Engineer: The target is a polymerase nucleotidyl transferase domain-containing protein from Planctomycetota.

Target sequence: MATARRICLETVTDPRYEIFLFGSRARGHCDHGSDVDIGIAGPEPLPGGISHLLWLLTESDVPWRCQVVDFALVTDEAFRQHAHEGREIWRAAH

Starting minibinder: SSELIRIAKGRIETIIKQVIYDFKDYSEDDITIEAKETIEFYLDSVPDIFTEEEYDELIEAAEDALEELVKEFFKRQ

Modelled complex:
């Protein structure tokens, strides 16, 4: 987990972007094979998109499958609310 | 449940939007392929949460959403 957090913080350097863990691992309803759900949220979609970050996570020593969601692109309130429940903040936005 | 299905549909919609945003300079076919693979990756990550009928509903919704969102994106071109 610490490696995934570090890669996200080093890649998404703009302080306006909040970075957090969500999903089953954040809510404590996971097994050891659960994916790592990573959220980013800022004033607009991340410039250049999320594919580079996902590639860095995939090529790293992180032992879990990682998924990345850009919450600037989320319009469905049910998904947004569910993702925000019990999320773990890795970096607050400024 | 109907709430979990709603949530999954919202996440699938977001996946499609992310692929379109990330690959906006690619062909319609390439965007469609990438979105389908990413949706499949997501659905494989949630085994045993949904019944077979619920998975079929999500797959159909994903296909409909993908067609609509990709078509709308290229329509503005």
């Amino acid at each position: 987990m610490a490696t995934a957090r570090r890669i996200c913080l080093e890649t998404v350097t703009d302080p306006r972007y909040e970075i957090f863990l969500f999903g089953s691992r954040a809510r404590g309803h996971c097994d050891h094979g659960s994916d790592v759900d990573i959220g980013i949220a800022g004033p607009e979609p991340l410039p250049g998109g999320i594919s580079h970050l996902l590639w860095l996570l995939t090529e790293s020593d992180v032992p879990w499958r990682c998924q990345v969601v850009d919450f600037a692109l989320v319009t469905d309130e049910a998904f947004r609310q569910h993702a925000h429940e019990g999320r773990e903040i890795w970096r607050a936005a400024h | 449940s109907s709430e979990l299905i709603r949530i999954a549909k919202g996440r699938i919609e977001t996946i499609i939007k992310q692929v379109i945003y990330d690959f906006k300079d690619y062909s319609e076919d390439d965007i469609t392929i990438e979105a389908k693979e990413t949706i499949e990756f997501y659905l494989d990550s949630v085994p045993d949460i949904f019944t077979e009928e619920e998975y079929d509903e999500l797959i159909e919704a994903a296909e409909d959403a993908l067609e609509e969102l990709v078509k709308e994106f290229f329509k503005r071109q």

Analyst: All structures and binding outcomes here are computed predictions, not measurements.

Engineer: Would the binder mutant p.Thr14Val/p.Phe41Tyr bind better or worse than its parent, the starting design?

Analyst: Neither; it is predicted to bind about the same, so the parent stays. In the binder's first helix, Val14 keeps threonine's contact with target Val74 and adds Val69 and Leu73. In the second helix, Tyr41 still lies against target Arg65 but loses Gln67 and the hydrogen bond to Arg65.

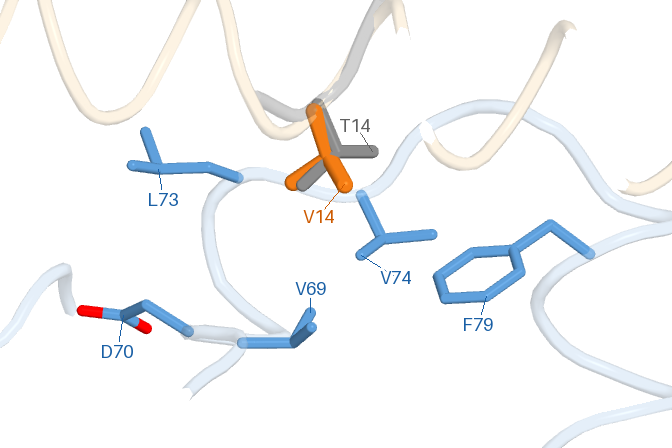
Binder p.Thr14Val near target Val69, Leu73 and Val74, with the old side chain gray, the new one orange and target residues blue. Dashes in these pictures mark polar contacts in a single prediction; a bond that most other predictions lack is treated as absent in the text.

Engineer: Does p.Arg6Lys/p.Arg11Gln/p.Tyr21Phe/p.Phe23Tyr gain or lose affinity?

Analyst: It loses predicted affinity. Neutral Gln11 gives up arginine's salt bridge to target Asp37, along with Phe22 and Gln67. Phe21, lacking a hydroxyl, cannot hydrogen-bond to the target's Leu46 backbone, and Lys6 leaves target Ala78. Any of these could contribute.

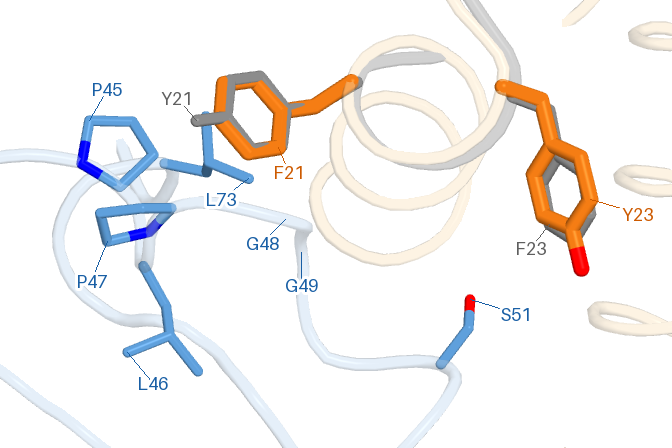
Binder p.Tyr21Phe/p.Phe23Tyr near target Pro45, Leu46 and Ser51.

Engineer: Would p.Ile7Leu/p.Glu13Arg/p.Asp22Asn/p.Tyr42Arg make the binder better?

Analyst: Probably not; it looks far worse, with no reliable binding pose. In the parent, Ile7 rests against target Ala78, Phe79 and His82, while Asp22 hydrogen-bonds to the Ile50 and Ser51 backbone. A carboxylate suits backbone amides at the start of a helix, so losing that charge may matter, but no change is isolated.

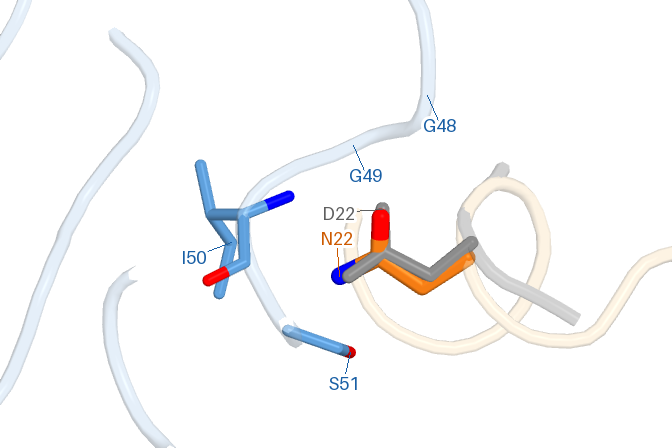
Binder p.Asp22Asn laid onto the parent's pose, near target Ile50 and Ser51.

Engineer: Does p.Gly10Ala/p.Tyr21Asn/p.Phe41Trp/p.Ser45Gly hurt or help binding?

Analyst: Neither, by prediction. Ala10 adds a methyl against target Asp76 and Phe79, and Trp41 preserves phenylalanine's contacts. The shorter Asn21 only grazes the target's Pro45 loop, and Gly45 drops serine's hydrogen bond to target Gln67.

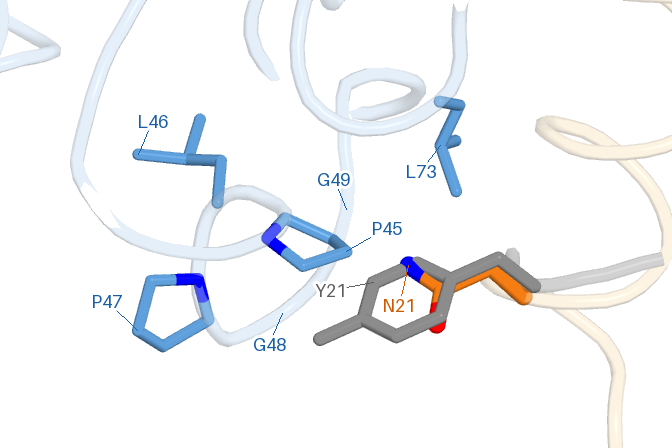
Binder p.Tyr21Asn near target Pro45, Leu46 and Gly49.

Engineer: Would p.Ile7Val/p.Asp22Leu/p.Tyr42Phe/p.Ser45Val bind better or worse than the parent?

Analyst: Far worse in the prediction, which finds no convincing complex. Leucine cannot accept Asp22's hydrogen bonds from target Ile50 and Ser51, and valine shortens the side chain facing target Phe79. Both are plausible causes, though the accompanying changes leave the blame uncertain.

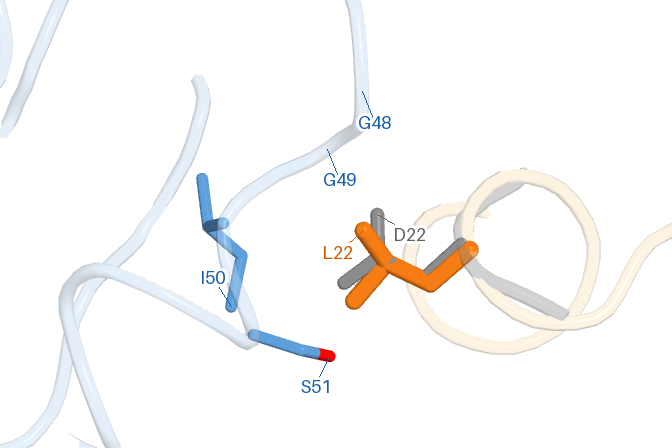
Binder p.Asp22Leu laid onto the parent's pose, near target Gly49, Ile50 and Ser51.

Engineer: Does p.Gly10Ala/p.Ser45Gly gain or lose affinity?

Analyst: Neither; computed affinity is conserved. Ala10 again meets target Asp76 and Phe79, while binder residues 11 and 45 both stop hydrogen-bonding to target Gln67. These effects may be small, or may cancel.

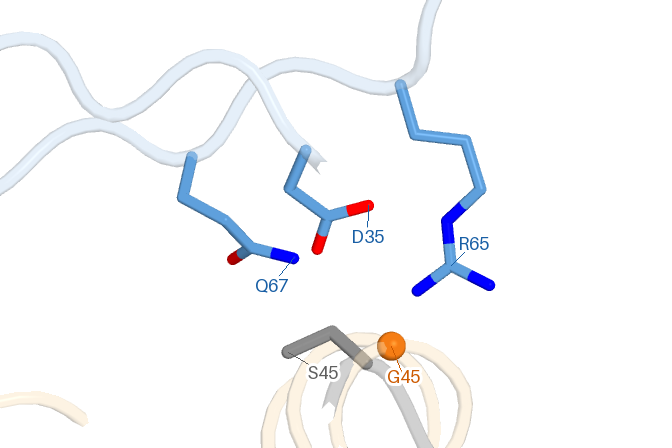
Binder p.Ser45Gly near target Asp35, Arg65 and Gln67.

Engineer: Would p.Arg11Glu/p.Ser45Thr improve the binder?

Analyst: Probably not; it looks much worse. Glu11 puts a negative charge beside target Asp37, replacing a salt bridge with likely repulsion, and loses target Phe22. Thr45 switches its hydrogen bond from target Gln67 to Asp35. The charge reversal is the likelier cause.

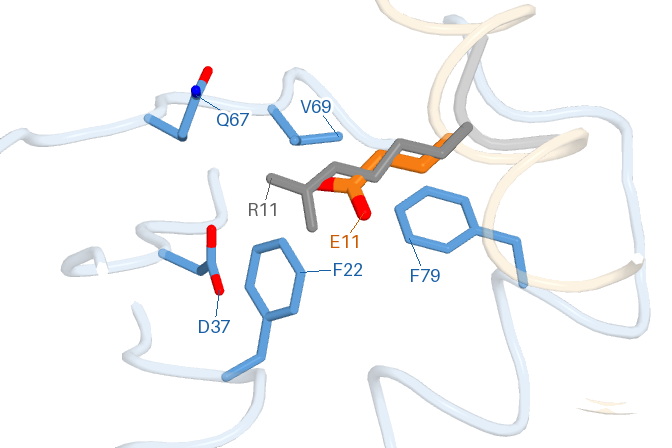
Binder p.Arg11Glu near target Phe22, Asp37 and Phe79.

Engineer: Does p.Glu13Tyr/p.Tyr21Ile/p.Phe41Val/p.Tyr42His hurt or help?

Analyst: It is predicted to hurt badly, leaving no dependable pose. The mutant removes the binder's rings from target Pro45 and Arg65, and short, branched replacements may fill those spaces poorly. The individual effects cannot be separated.

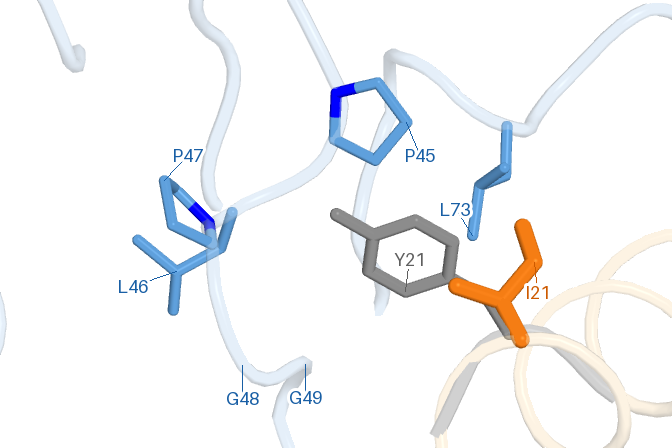
Binder p.Tyr21Ile laid onto the parent's pose, near target Pro45, Leu46 and Gly49.

Engineer: Would p.Arg11Lys/p.Phe41Leu bind better or worse?

Analyst: Worse, as modelled. Lys11 keeps the salt bridge to target Asp37 but loses Phe22 and Gln67. Leu41 also loses target Gln67, and Tyr21's hydrogen bond to target Leu46 disappears. Arginine's broad, flat tip may offer more than charge, although Leu41 could be responsible too.

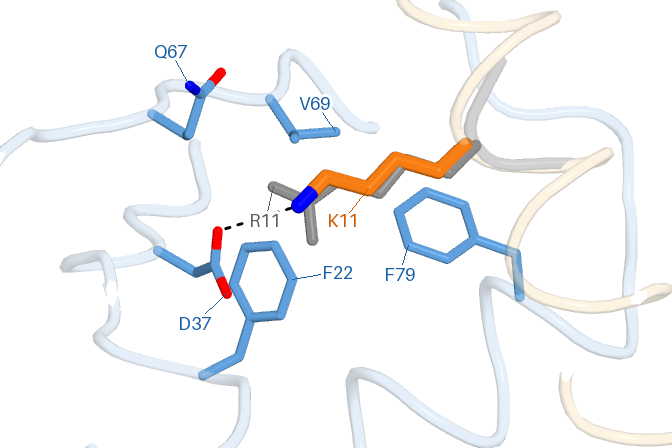
Binder p.Arg11Lys near target Phe22, Asp37 and Gln67.

Engineer: Does p.Gly10Ala/p.Tyr21His/p.Phe41Tyr/p.Phe73His gain or lose affinity?

Analyst: It gains predicted affinity and becomes the parent. Ala10 sits against target Asp76 and Phe79. The smaller His21 keeps target Pro45 and the Leu46 hydrogen bond while releasing Gly49 and Leu73, and binder Thr14 and Lys17 now reach Leu73. Tyr41 retains phenylalanine's contacts, and binder His73, in the third helix, makes no lasting contact. Ala10 and Tyr41 each appear in earlier neutral mutants, so credit goes to the combination.

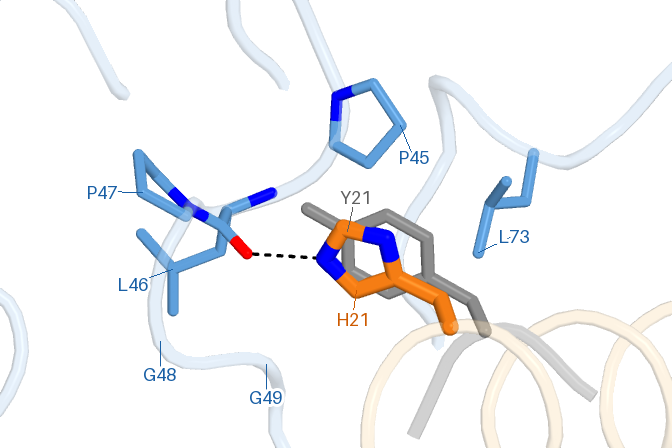
Binder p.Tyr21His near target Pro45, Leu46 and Leu73.

Engineer: Would p.Arg6His/p.Asp22Glu make this new parent better?

Analyst: Probably, yes, and both changes carry forward into the next parent. His6 hydrogen-bonds to target Asp76 and rests against it, replacing arginine's salt bridge there and its contact with Ala78. Glu22 keeps the hydrogen bonds to target Ile50 and Ser51, and its longer chain also reaches Gly48. Either change could supply the predicted gain.

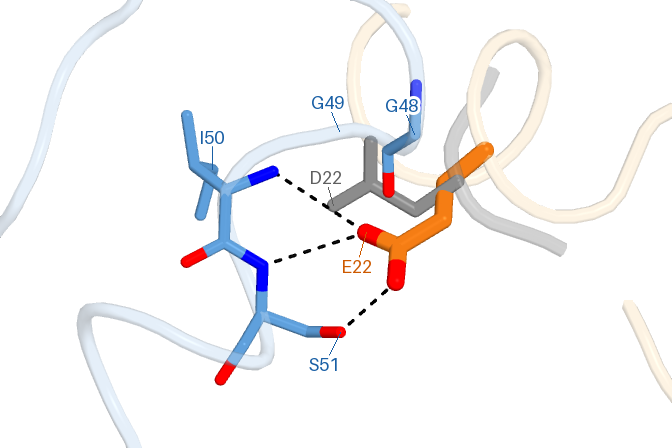
Binder p.Asp22Glu near target Gly48, Ile50 and Ser51.

Engineer: Does p.Ile5Val/p.Glu37Gly hurt or help binding?

Analyst: Neither, in the prediction. These binder positions have no persistent contact with the target before or after, which fits the outcome.

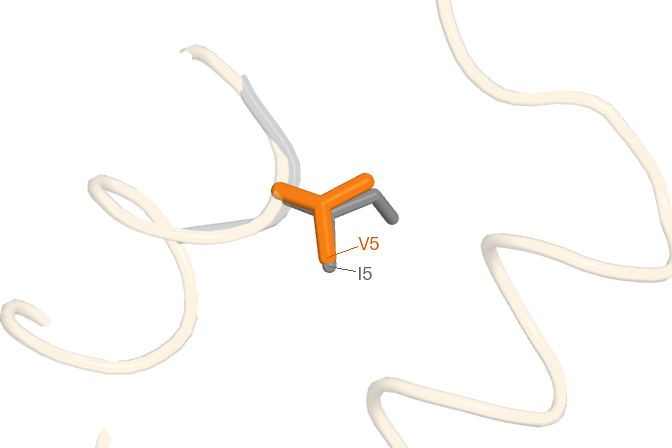
Binder p.Ile5Val, with no target residue close enough to draw.

Engineer: Would p.Ile39Val/p.Ser45Gly bind better or worse than the parent?

Analyst: About the same, as computed. Binder position 39 stays clear of the target. Gly45 gives up serine's hydrogen bonds to target Asp35 and Gln67, which suggests they contribute little, perhaps because water can replace them.

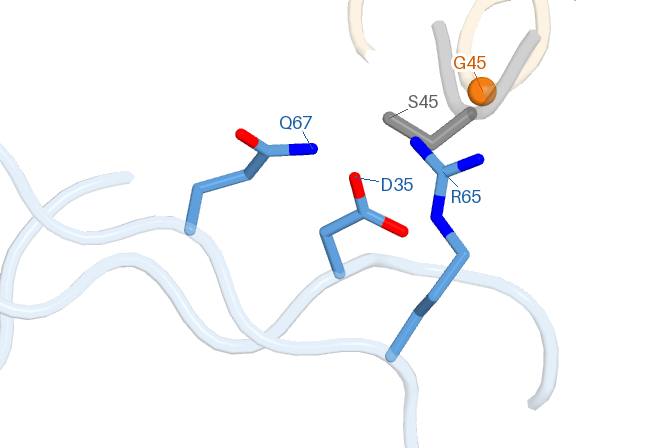
Binder p.Ser45Gly near target Asp35 and Gln67.

Engineer: Does p.Thr14Pro/p.Tyr42Phe gain or lose affinity?

Analyst: It is expected to lose affinity. Pro14 still touches target Leu73 and Val74, and position 42 stays peripheral. However, binder Lys17 loses its hydrogen bond to target Thr75, and Gln18 loses its bond to the Asp70 backbone. Proline lacks the amide hydrogen a helix needs, so it may distort this stretch.

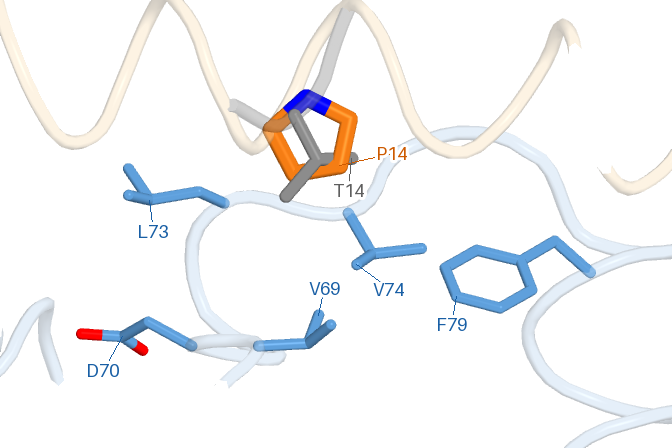
Binder p.Thr14Pro near target Asp70, Leu73 and Val74.

Engineer: Would p.His6Trp/p.Glu13His/p.Phe23Thr/p.Tyr41Glu improve the binder?

Analyst: Probably not; it looks far worse, and the prediction settles on no pose. In this parent, Tyr41 lies against target Leu54, Arg65 and Gln67 and hydrogen-bonds to Arg65 and the Cys66 backbone. Glutamate offers no comparable ring, and tryptophan may be too bulky beside target Asp76, but neither is isolated.

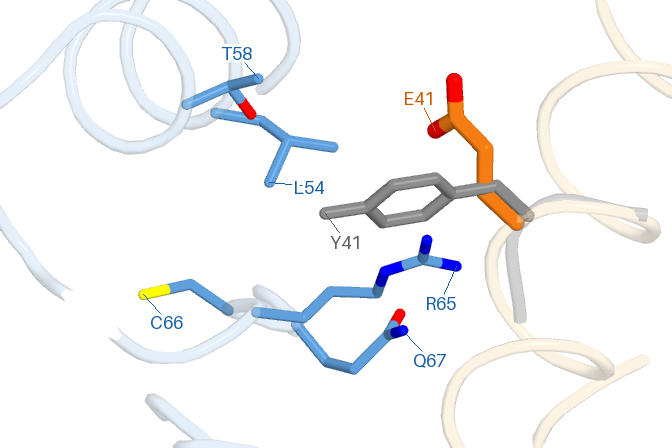
Binder p.Tyr41Glu laid onto the parent's pose, near target Leu54, Arg65 and Cys66.

Engineer: Does p.Arg11Leu/p.Ser45Gly hurt or help?

Analyst: It hurts predicted binding. Leu11 touches target Val69 and Phe79 but abandons Phe22 and the Asp37 salt bridge. Since Gly45 is tolerated in other mutants, losing arginine is the likely cause; nonpolar contact alone seems a poor substitute.

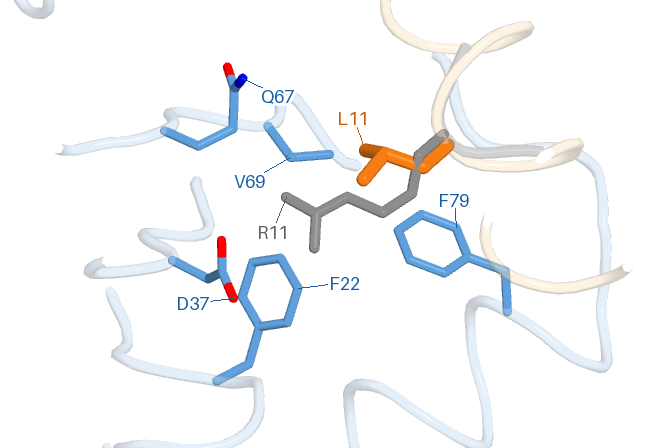
Binder p.Arg11Leu near target Asp37, Val69 and Phe79.

Engineer: Would p.Glu13Asp/p.Glu60Ser bind better or worse?

Analyst: Neither; the prediction is about level. Both acids at binder position 13 merely brush target Thr75, and position 60, in the third helix, has no stable target contact.

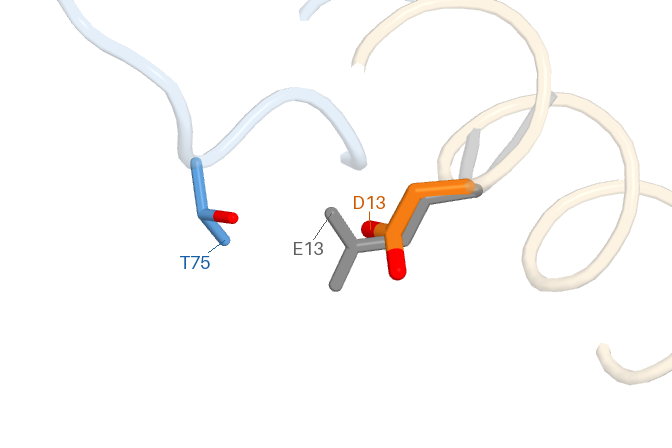
Binder p.Glu13Asp near target Thr75.

Engineer: Does p.Lys17Phe/p.Tyr41Val gain or lose affinity?

Analyst: It loses a great deal of predicted affinity. Phe17 keeps target Leu73 but cannot make lysine's hydrogen bond to Thr75. Val41 loses all of tyrosine's contacts, from target Leu54 to Gln67. That emptied patch probably matters most, though Phe17 may share the blame.

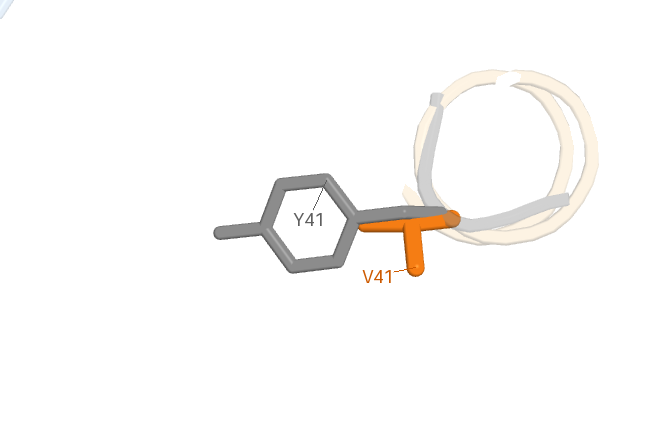
Binder p.Tyr41Val, with the old binder laid onto the new pose and no target residue close enough to draw.

Engineer: Which design is best overall?

Analyst: The current parent, p.Arg6His/p.Gly10Ala/p.Tyr21His/p.Asp22Glu/p.Phe41Tyr/p.Phe73His relative to the start. It is predicted to bind better than the starting design, with a confidently modelled interface.

Its sequence is: SSELIHIAKARIETIIKQVIHEFKDYSEDDITIEAKETIEYYLDSVPDIFTEEEYDELIEAAEDALEELVKEHFKRQ

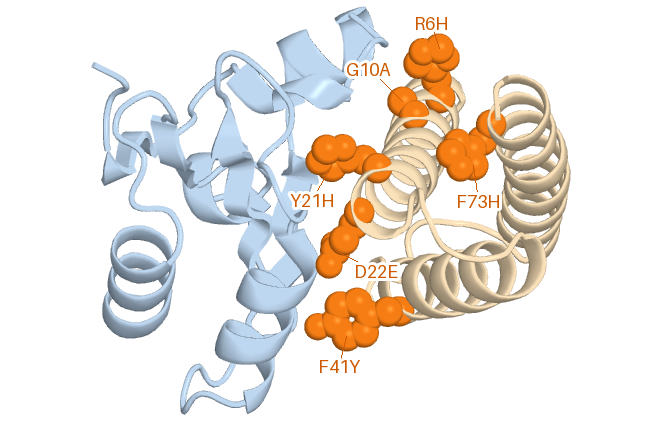
The final complex, with the target pale blue, the binder pale orange and side chains that differ from the start as orange spheres.

Engineer: What does this target want from a binder?

Analyst: The predictions favor a first helix that carries most of the interface, with arginine at 11 to pair with target Asp37 and lie against Phe22 and Phe79. They favor an acid at 22 for the target's Ile50 and Ser51 backbone, with glutamate in the best design. On the second helix, they favor an aromatic ring at 41 against target Arg65.

Supporting contacts come from His6 at target Asp76, nonpolar Ile7 and small Ala10 at Phe79, Thr14 at Val74, polar Lys17 and Gln18 at Thr75 and Asp70, and a hydrogen-bonding ring at 21 by Leu46. Binder position 45 tolerates glycine.

The predictions argue against replacing Arg11, especially with an acid, and against proline at 14, neutral residues at 22 and nonaromatic ones at 41. Because every mutant combines changes, these preferences remain inferences.